The target is a DUF6907 domain-containing protein from Streptomyces, or possibly one domain of it: MTVLDDRPVVPVPTSSRQWAFVDRVTGKARIATCMPGCESDHSGDMRTPTFPEDIWCEVLAADVHMPVNTSGYAEDFRVLGVKLSMIPFSRVPAERVPHAVVEVVDDHWMDGLDPDGLATVISTLEQRVQTLRSTHARLVAIRAQHGYGPTA

The starting design is a 94-residue minibinder: GKAIVVKAGRNTLTIYVKDGELFAKVSGKGKLIVKAKNLNPDIGEVKVIAKSKKKLNEIKQKIWKKFPNVEASIERLPDDKFELVLIIKIKDLQ

Folding the sequences together gives this model.
Amino acid sequence: MTVLDDRPVVPVPTSSRQWAFVDRVTGKARIATCMPGCESDHSGDMRTPTFPEDIWCEVLAADVHMPVNTSGYAEDFRVLGVKLSMIPFSRVPAERVPHAVVEVVDDHWMDGLDPDGLATVISTLEQRVQTLRSTHARLVAIRAQHGYGPTA
Amino acid sequence: GKAIVVKAGRNTLTIYVKDGELFAKVSGKGKLIVKAKNLNPDIGEVKVIAKSKKKLNEIKQKIWKKFPNVEASIERLPDDKFELVLIIKIKDLQ
Repeated sequence: MTVLDDRPVVPVPTSSRQWAFVDRVTGKARIATCMPGCESDHSGDMRTPTFPEDIWCEVLAADVHMPVNTSGYAEDFRVLGVKLSMIPFSRVPAERVPHAVVEVVDDHWMDGLDPDGLATVISTLEQRVQTLRSTHARLVAIRAQHGYGPTA
Repeated sequence: GKAIVVKAGRNTLTIYVKDGELFAKVSGKGKLIVKAKNLNPDIGEVKVIAKSKKKLNEIKQKIWKKFPNVEASIERLPDDKFELVLIIKIKDLQ
């Protein structure tokens, strides 16, 4: 039985912006309320009539970039890009609540992650990290043997 | 003149005006499809088509950071595709 007693405490965002837009379907003014902590720039949504489904709230985690070989040479790609997302007027009920989105690499996404879904991604990646650690140890050993050769 | 240049994943979208006419192109190894036309001498339209609404939203946000007067909307298309429609004043890119 594994207990995760040392998980970091993440502060709960304390603010939500409210702002007005003109609903492009009805022509009427409506109020949008952002997901708490929303970092999206909604100024364009406020200046022009907007389809409600086009209003996206996001909170971005810091990006990590790594060299990824795609065309015979390495290019920097965002890997495991993480964000929280909410589309408050989406026709899909699950999109109207905060959820996580993880970009594996190059526009390939694990989407619609509720807390349990994100926990599964975390658990899976932890297992893959262990595989990487064992592979690293194996590589070190192989490199040492390659450099020195077998001893008689 | 000014050009709108946006990199999103493996695509670079470039939108520019030459002799009063709006053009758009996509370069790189991604799968964005772009169409541009003048609606009248003062207003141009660019449509960007992709399977990823997330990619189109990223493009929209990047455009608005540097060109806040561009109007933008994302529409659903048949075949599980999405279309970002940008309305651009020609003078803003001349």

The site spans helices, strands and loops of the target. It is rich in acidic residues, including D45, D54, E75, E95, D107 and D111, mixed with aromatic ones such as F51, W56, F77 and W109 and basic ones such as R24, R78 and K83. Every structure and binding effect described here is predicted by computation, not measured.

Each round alters the binder and is compared with the parent sequence, the best design so far. The first parent is the starting design, which has no reliable placement on the target.

Round 1 makes K53H/W64K, both in the binder's first helix, and predicted affinity decreases. One position loses most of its positive charge, while the other trades a large aromatic ring for a charged chain. Neither design docks convincingly, so contacts cannot explain the loss.

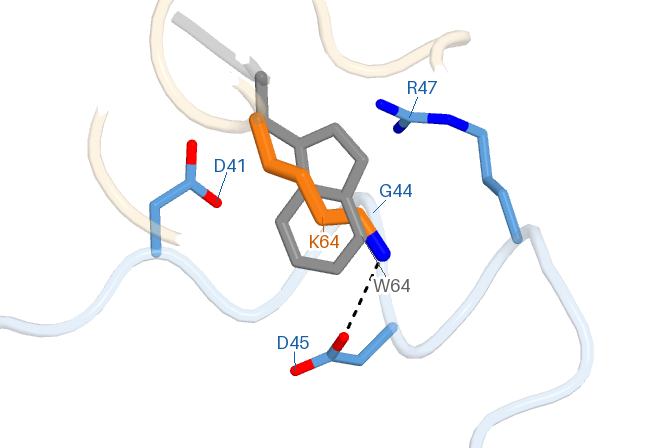
W64K is shown near target D41, G44, D45 and R47, with the old side chain gray, the new one orange and the target's residues blue. These views use one predicted model apiece and draw its polar contacts as dashes; only those that persist from model to model count as bonds in the text.

In round 2, N57E/R76K is predicted to be damaging. The pair adds an acid to the helix and keeps a positive charge on strand 6. Extra negative charge may suit this acidic site poorly, but the pose remains uncertain and the two effects cannot be separated.

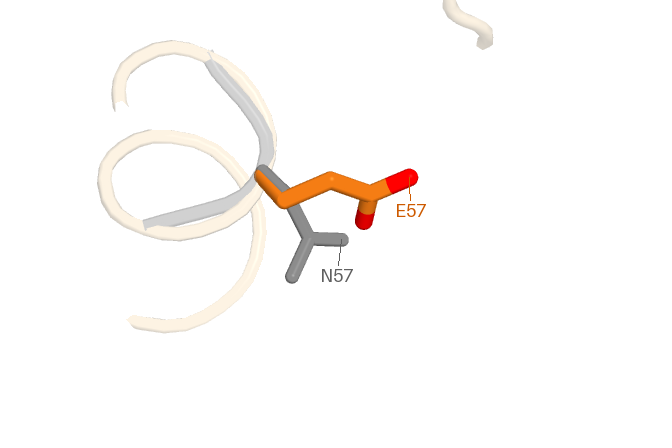
N57E is shown with the old binder laid onto the new pose and no target residue close enough to draw.

With K55E alone in round 3, predicted affinity falls. Reversing this charge on the helix could bring repulsion from the target's acids, although there is no dependable pose to confirm it.

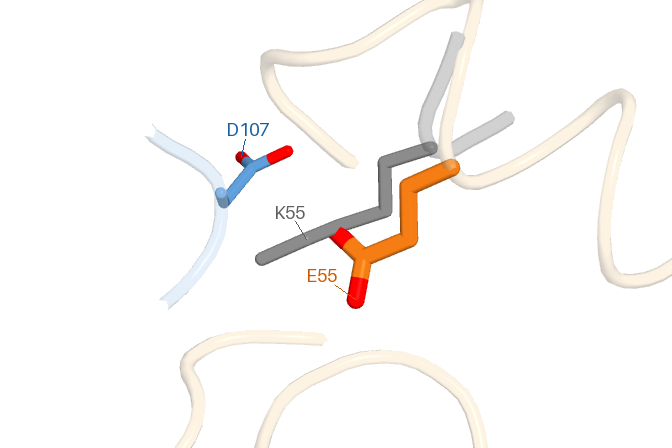
K55E is shown with target D107.

Round 4 tries E58Q on the same helix, and predicted affinity decreases. The binder's side chain keeps its size but loses its charge. Its placement is again unresolved, yet the result cautions against assuming that removing any acid helps against an acidic target.

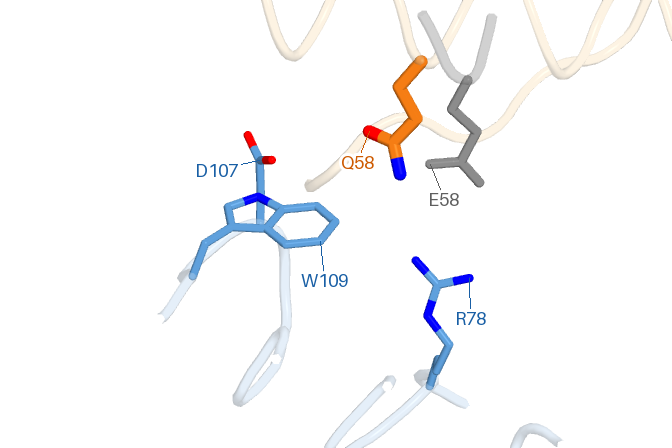
E58Q is shown with target R78, D107 and W109.

The round 5 pair, I63V/E75Y, is predicted to be tolerated, with no clear gain. It trims a hydrophobic residue in the helix and replaces an acid on the binder's strand 6 with an aromatic ring. No trustworthy interface appears, and the parent sequence stays.

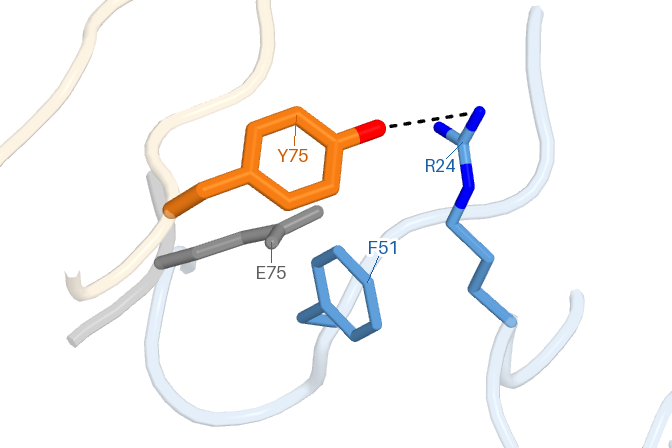
The binder's E75Y is shown with target R24 and F51.

Round 6 makes E75D, and predicted affinity is about level. Shortening this binder acid by one methylene preserves its charge and leaves the docking unsettled, so the change is dropped.

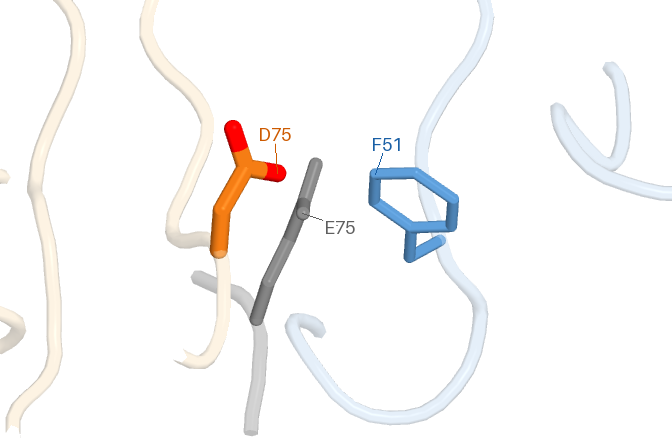
The binder's E75D is shown with target F51.

For N57A in round 7, predicted affinity falls. Alanine generally favors a helix, but it cannot make the side-chain hydrogen bonds of asparagine. Both replacements tried here have lost the amide and fared worse, hinting that it matters, though no reliable contacts show why.

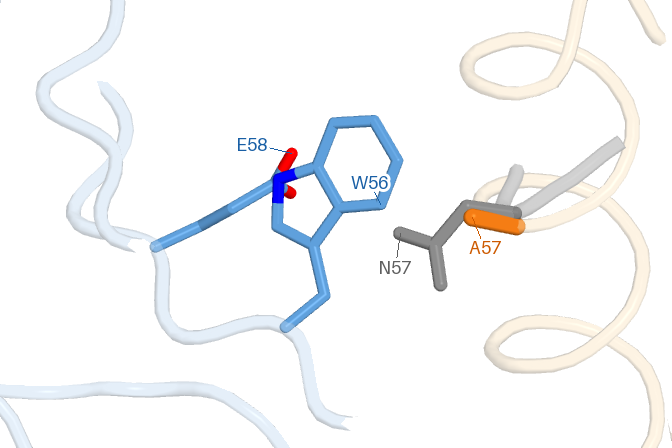
N57A is shown with target W56 and E58.

Round 8 combines K53Y/R76Q and is predicted to be damaging. Positive charge disappears from both the helix and strand 6, which might weaken attraction to the site. With the complex still ill-defined, neither change can be singled out.

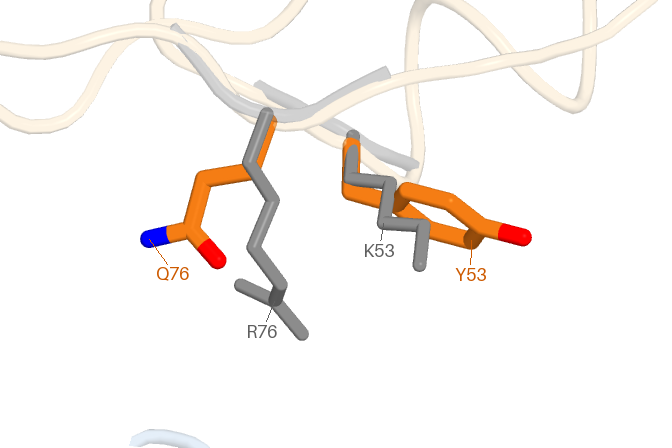
K53Y/R76Q is shown with the old binder laid onto the new pose and no target residue near enough to draw.

Round 9 introduces K54Q in the helix, and predicted affinity increases. The binder now takes up a well-defined pose. Q54 rests against target W56, V101 and W109 and hydrogen-bonds to target K83 and D111.

A neutral amide can both accept a hydrogen bond from lysine and donate one to aspartate. The original lysine could only donate, and would bring its charge close to target K83, which plausibly explains the difference. K54Q enters the parent sequence.

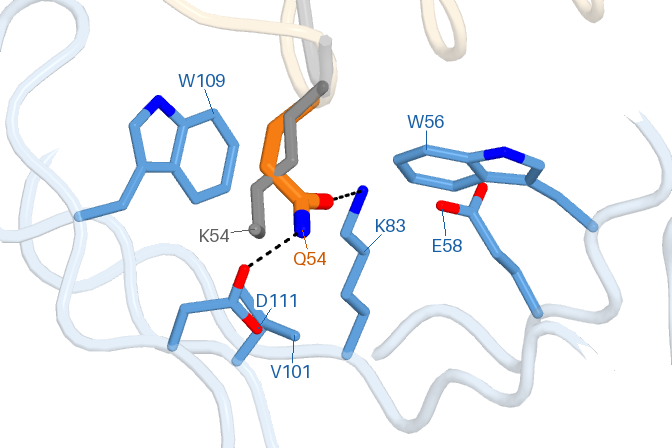
K54Q is shown among target W56, E58, K83, V101, W109 and D111.

In round 10, K55L is predicted to be tolerated, with little effect either way. The binder's lysine lies against target D107, and leucine does the same. Positive charge therefore seems dispensable here, whereas the glutamate of round 3 may have suffered from facing another acid. The parent sequence keeps K55.

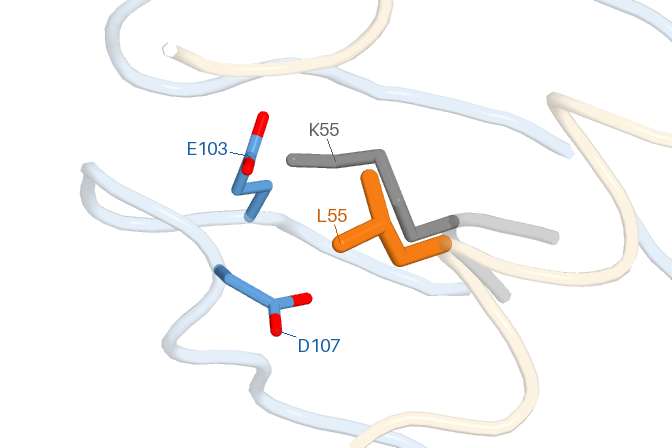
K55L is shown with target E103 and D107.

Round 11 pairs Q54F/K60W in the helix, and predicted affinity decreases. In the parent sequence, Q54 bonds to target K83 and D111, and K60 hydrogen-bonds to the backbone of target D54. With the two aromatic replacements, the defined pose is lost.

Phenylalanine might seem a good neighbor for target W56 and W109, but it cannot satisfy the polar groups beside them. Tryptophan is likewise a bulky substitute for a flexible amine. Either change, or both, could be responsible.

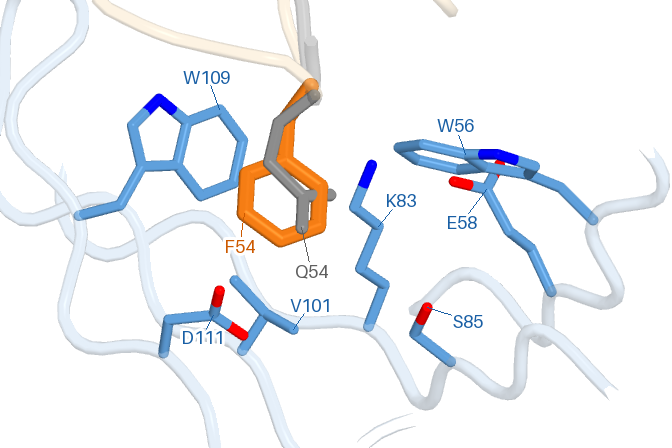
Q54F is shown among target W56, E58, K83, V101, W109 and D111.

With K53R/E83T in round 12, predicted affinity rises. At helix position 53, arginine does what lysine did, leaning on target W56 and forming a salt bridge with target E95. Its flat guanidinium group may suit both partners better.

Binder position 83, on strand 7, makes no lasting contact before or after, although removing its acid could help through overall charge or folding. The contacts alone do not account for the gain, and the credit cannot be divided. Both changes join K54Q in the parent sequence.

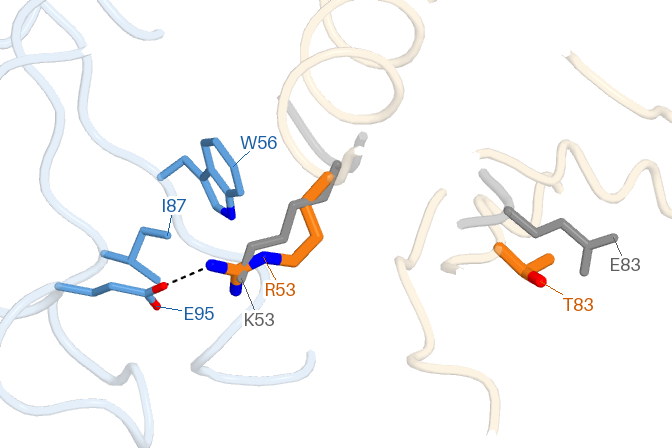
K53R/E83T is shown with target W56, I87 and E95.

Round 13 makes R10H in a binder loop, and predicted affinity is essentially unchanged. Arginine touches target F77 and forms a salt bridge with target D106. Histidine keeps the F77 contact and gives up the salt bridge, instead lying against target E75 and hydrogen-bonding to it. The exchange appears roughly even, and R10 stays.

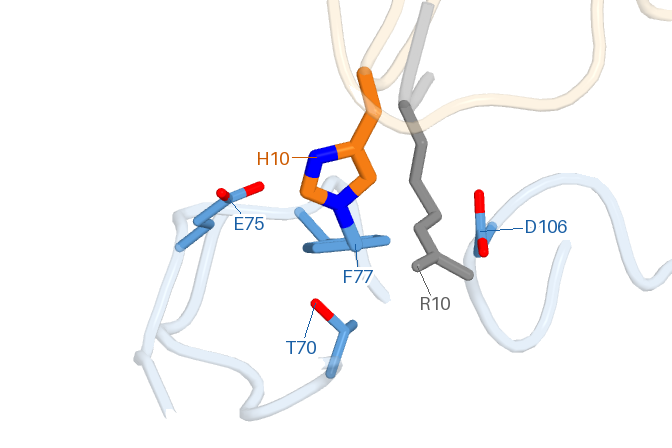
R10H is shown with target T70, E75, F77 and D106.

Round 14 makes W64Q in the helix, and predicted affinity increases greatly. Tryptophan lies against target G44 and D45, whereas glutamine touches only G44. New contacts appear elsewhere: binder K60 forms a salt bridge with target D45, and binder K51 and Q61 hydrogen-bond to target H108 and S40, respectively.

A likely reading is that the large ring obstructs D45 and keeps the helix from settling. Removing it is not a guarantee of success, since W64K fared worse in round 1, albeit alongside K53H and without Q54. W64Q is carried forward.

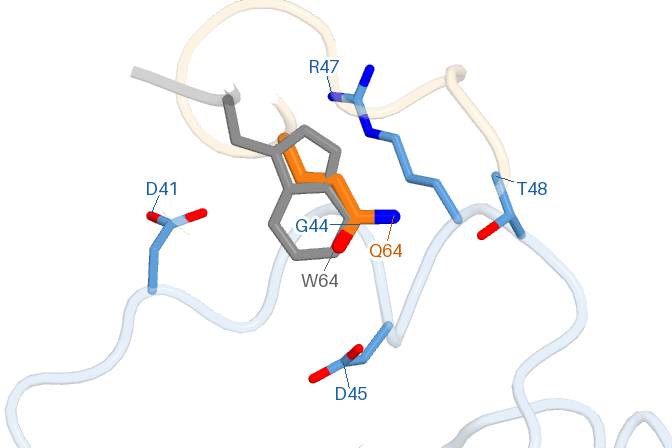
W64Q is shown with target D41, G44, D45, R47 and T48.

In round 15, K29Y/R53S is predicted to be severely damaging. The binder's loop residue K29 forms a salt bridge with target E75, while tyrosine only grazes target T70, S71 and E75. In the helix, serine still touches target W56 but loses the salt bridge to target E95.

Binder R10 picks up a packing contact with target E75, evidently too little to compensate. The lost charge pairing is the likely cause, though each change's share is unknown. The parent sequence is retained.

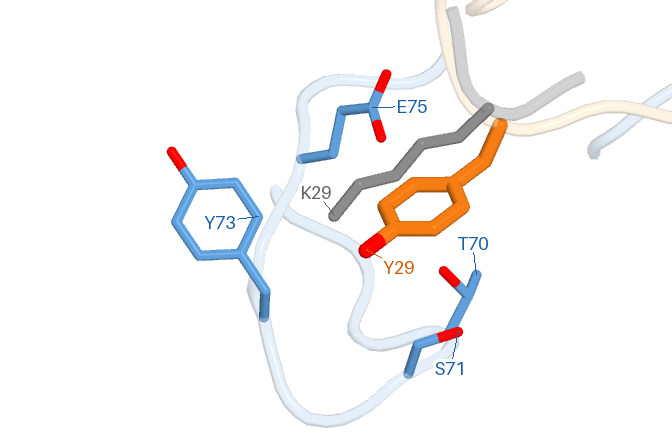
K29Y is shown with target T70, S71, Y73 and E75.

The best design overall comes from round 14 and carries K53R/K54Q/W64Q/E83T. It has a confidently modelled interface and far higher predicted affinity than the start: GKAIVVKAGRNTLTIYVKDGELFAKVSGKGKLIVKAKNLNPDIGEVKVIAKSRQKLNEIKQKIQKKFPNVEASIERLPDDKFTLVLIIKIKDLQ

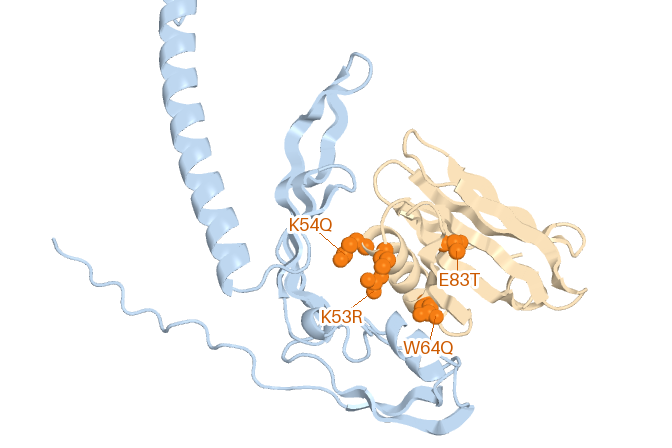
The whole final complex is shown with the target pale blue, the binder pale orange and the side chains that differ from the start as orange spheres.

For this target, the predictions favor an interface carried by a polar helix. The strongest evidence is for glutamine at binder position 54, nestled against target W56 and W109 while bonding to K83 and D111, and for glutamine in place of tryptophan at position 64, beside target G44.

Around these, the models favor long basic side chains that reach target acids: binder R53 to E95, K60 to D45, and K29 and R10 to E75. Acids have a place opposite target arginines, with binder E58 meeting R78 and binder E71 meeting R24. Binder N57 and Q61 add hydrogen bonds to target E58 and S40, and the backbone of binder I74 bonds to target D54, though Q61, E71 and I74 were never varied. There is some latitude for leucine at position 55 and histidine at position 10.

The predictions argue against an acid at binder position 55, against giving up N57 or the charge of E58, and against lysine at 54 or tryptophan at 64. On the evidence of paired changes, they also disfavor aromatic rings at 54 and 60, and the loss of positive charge at 29 and 53.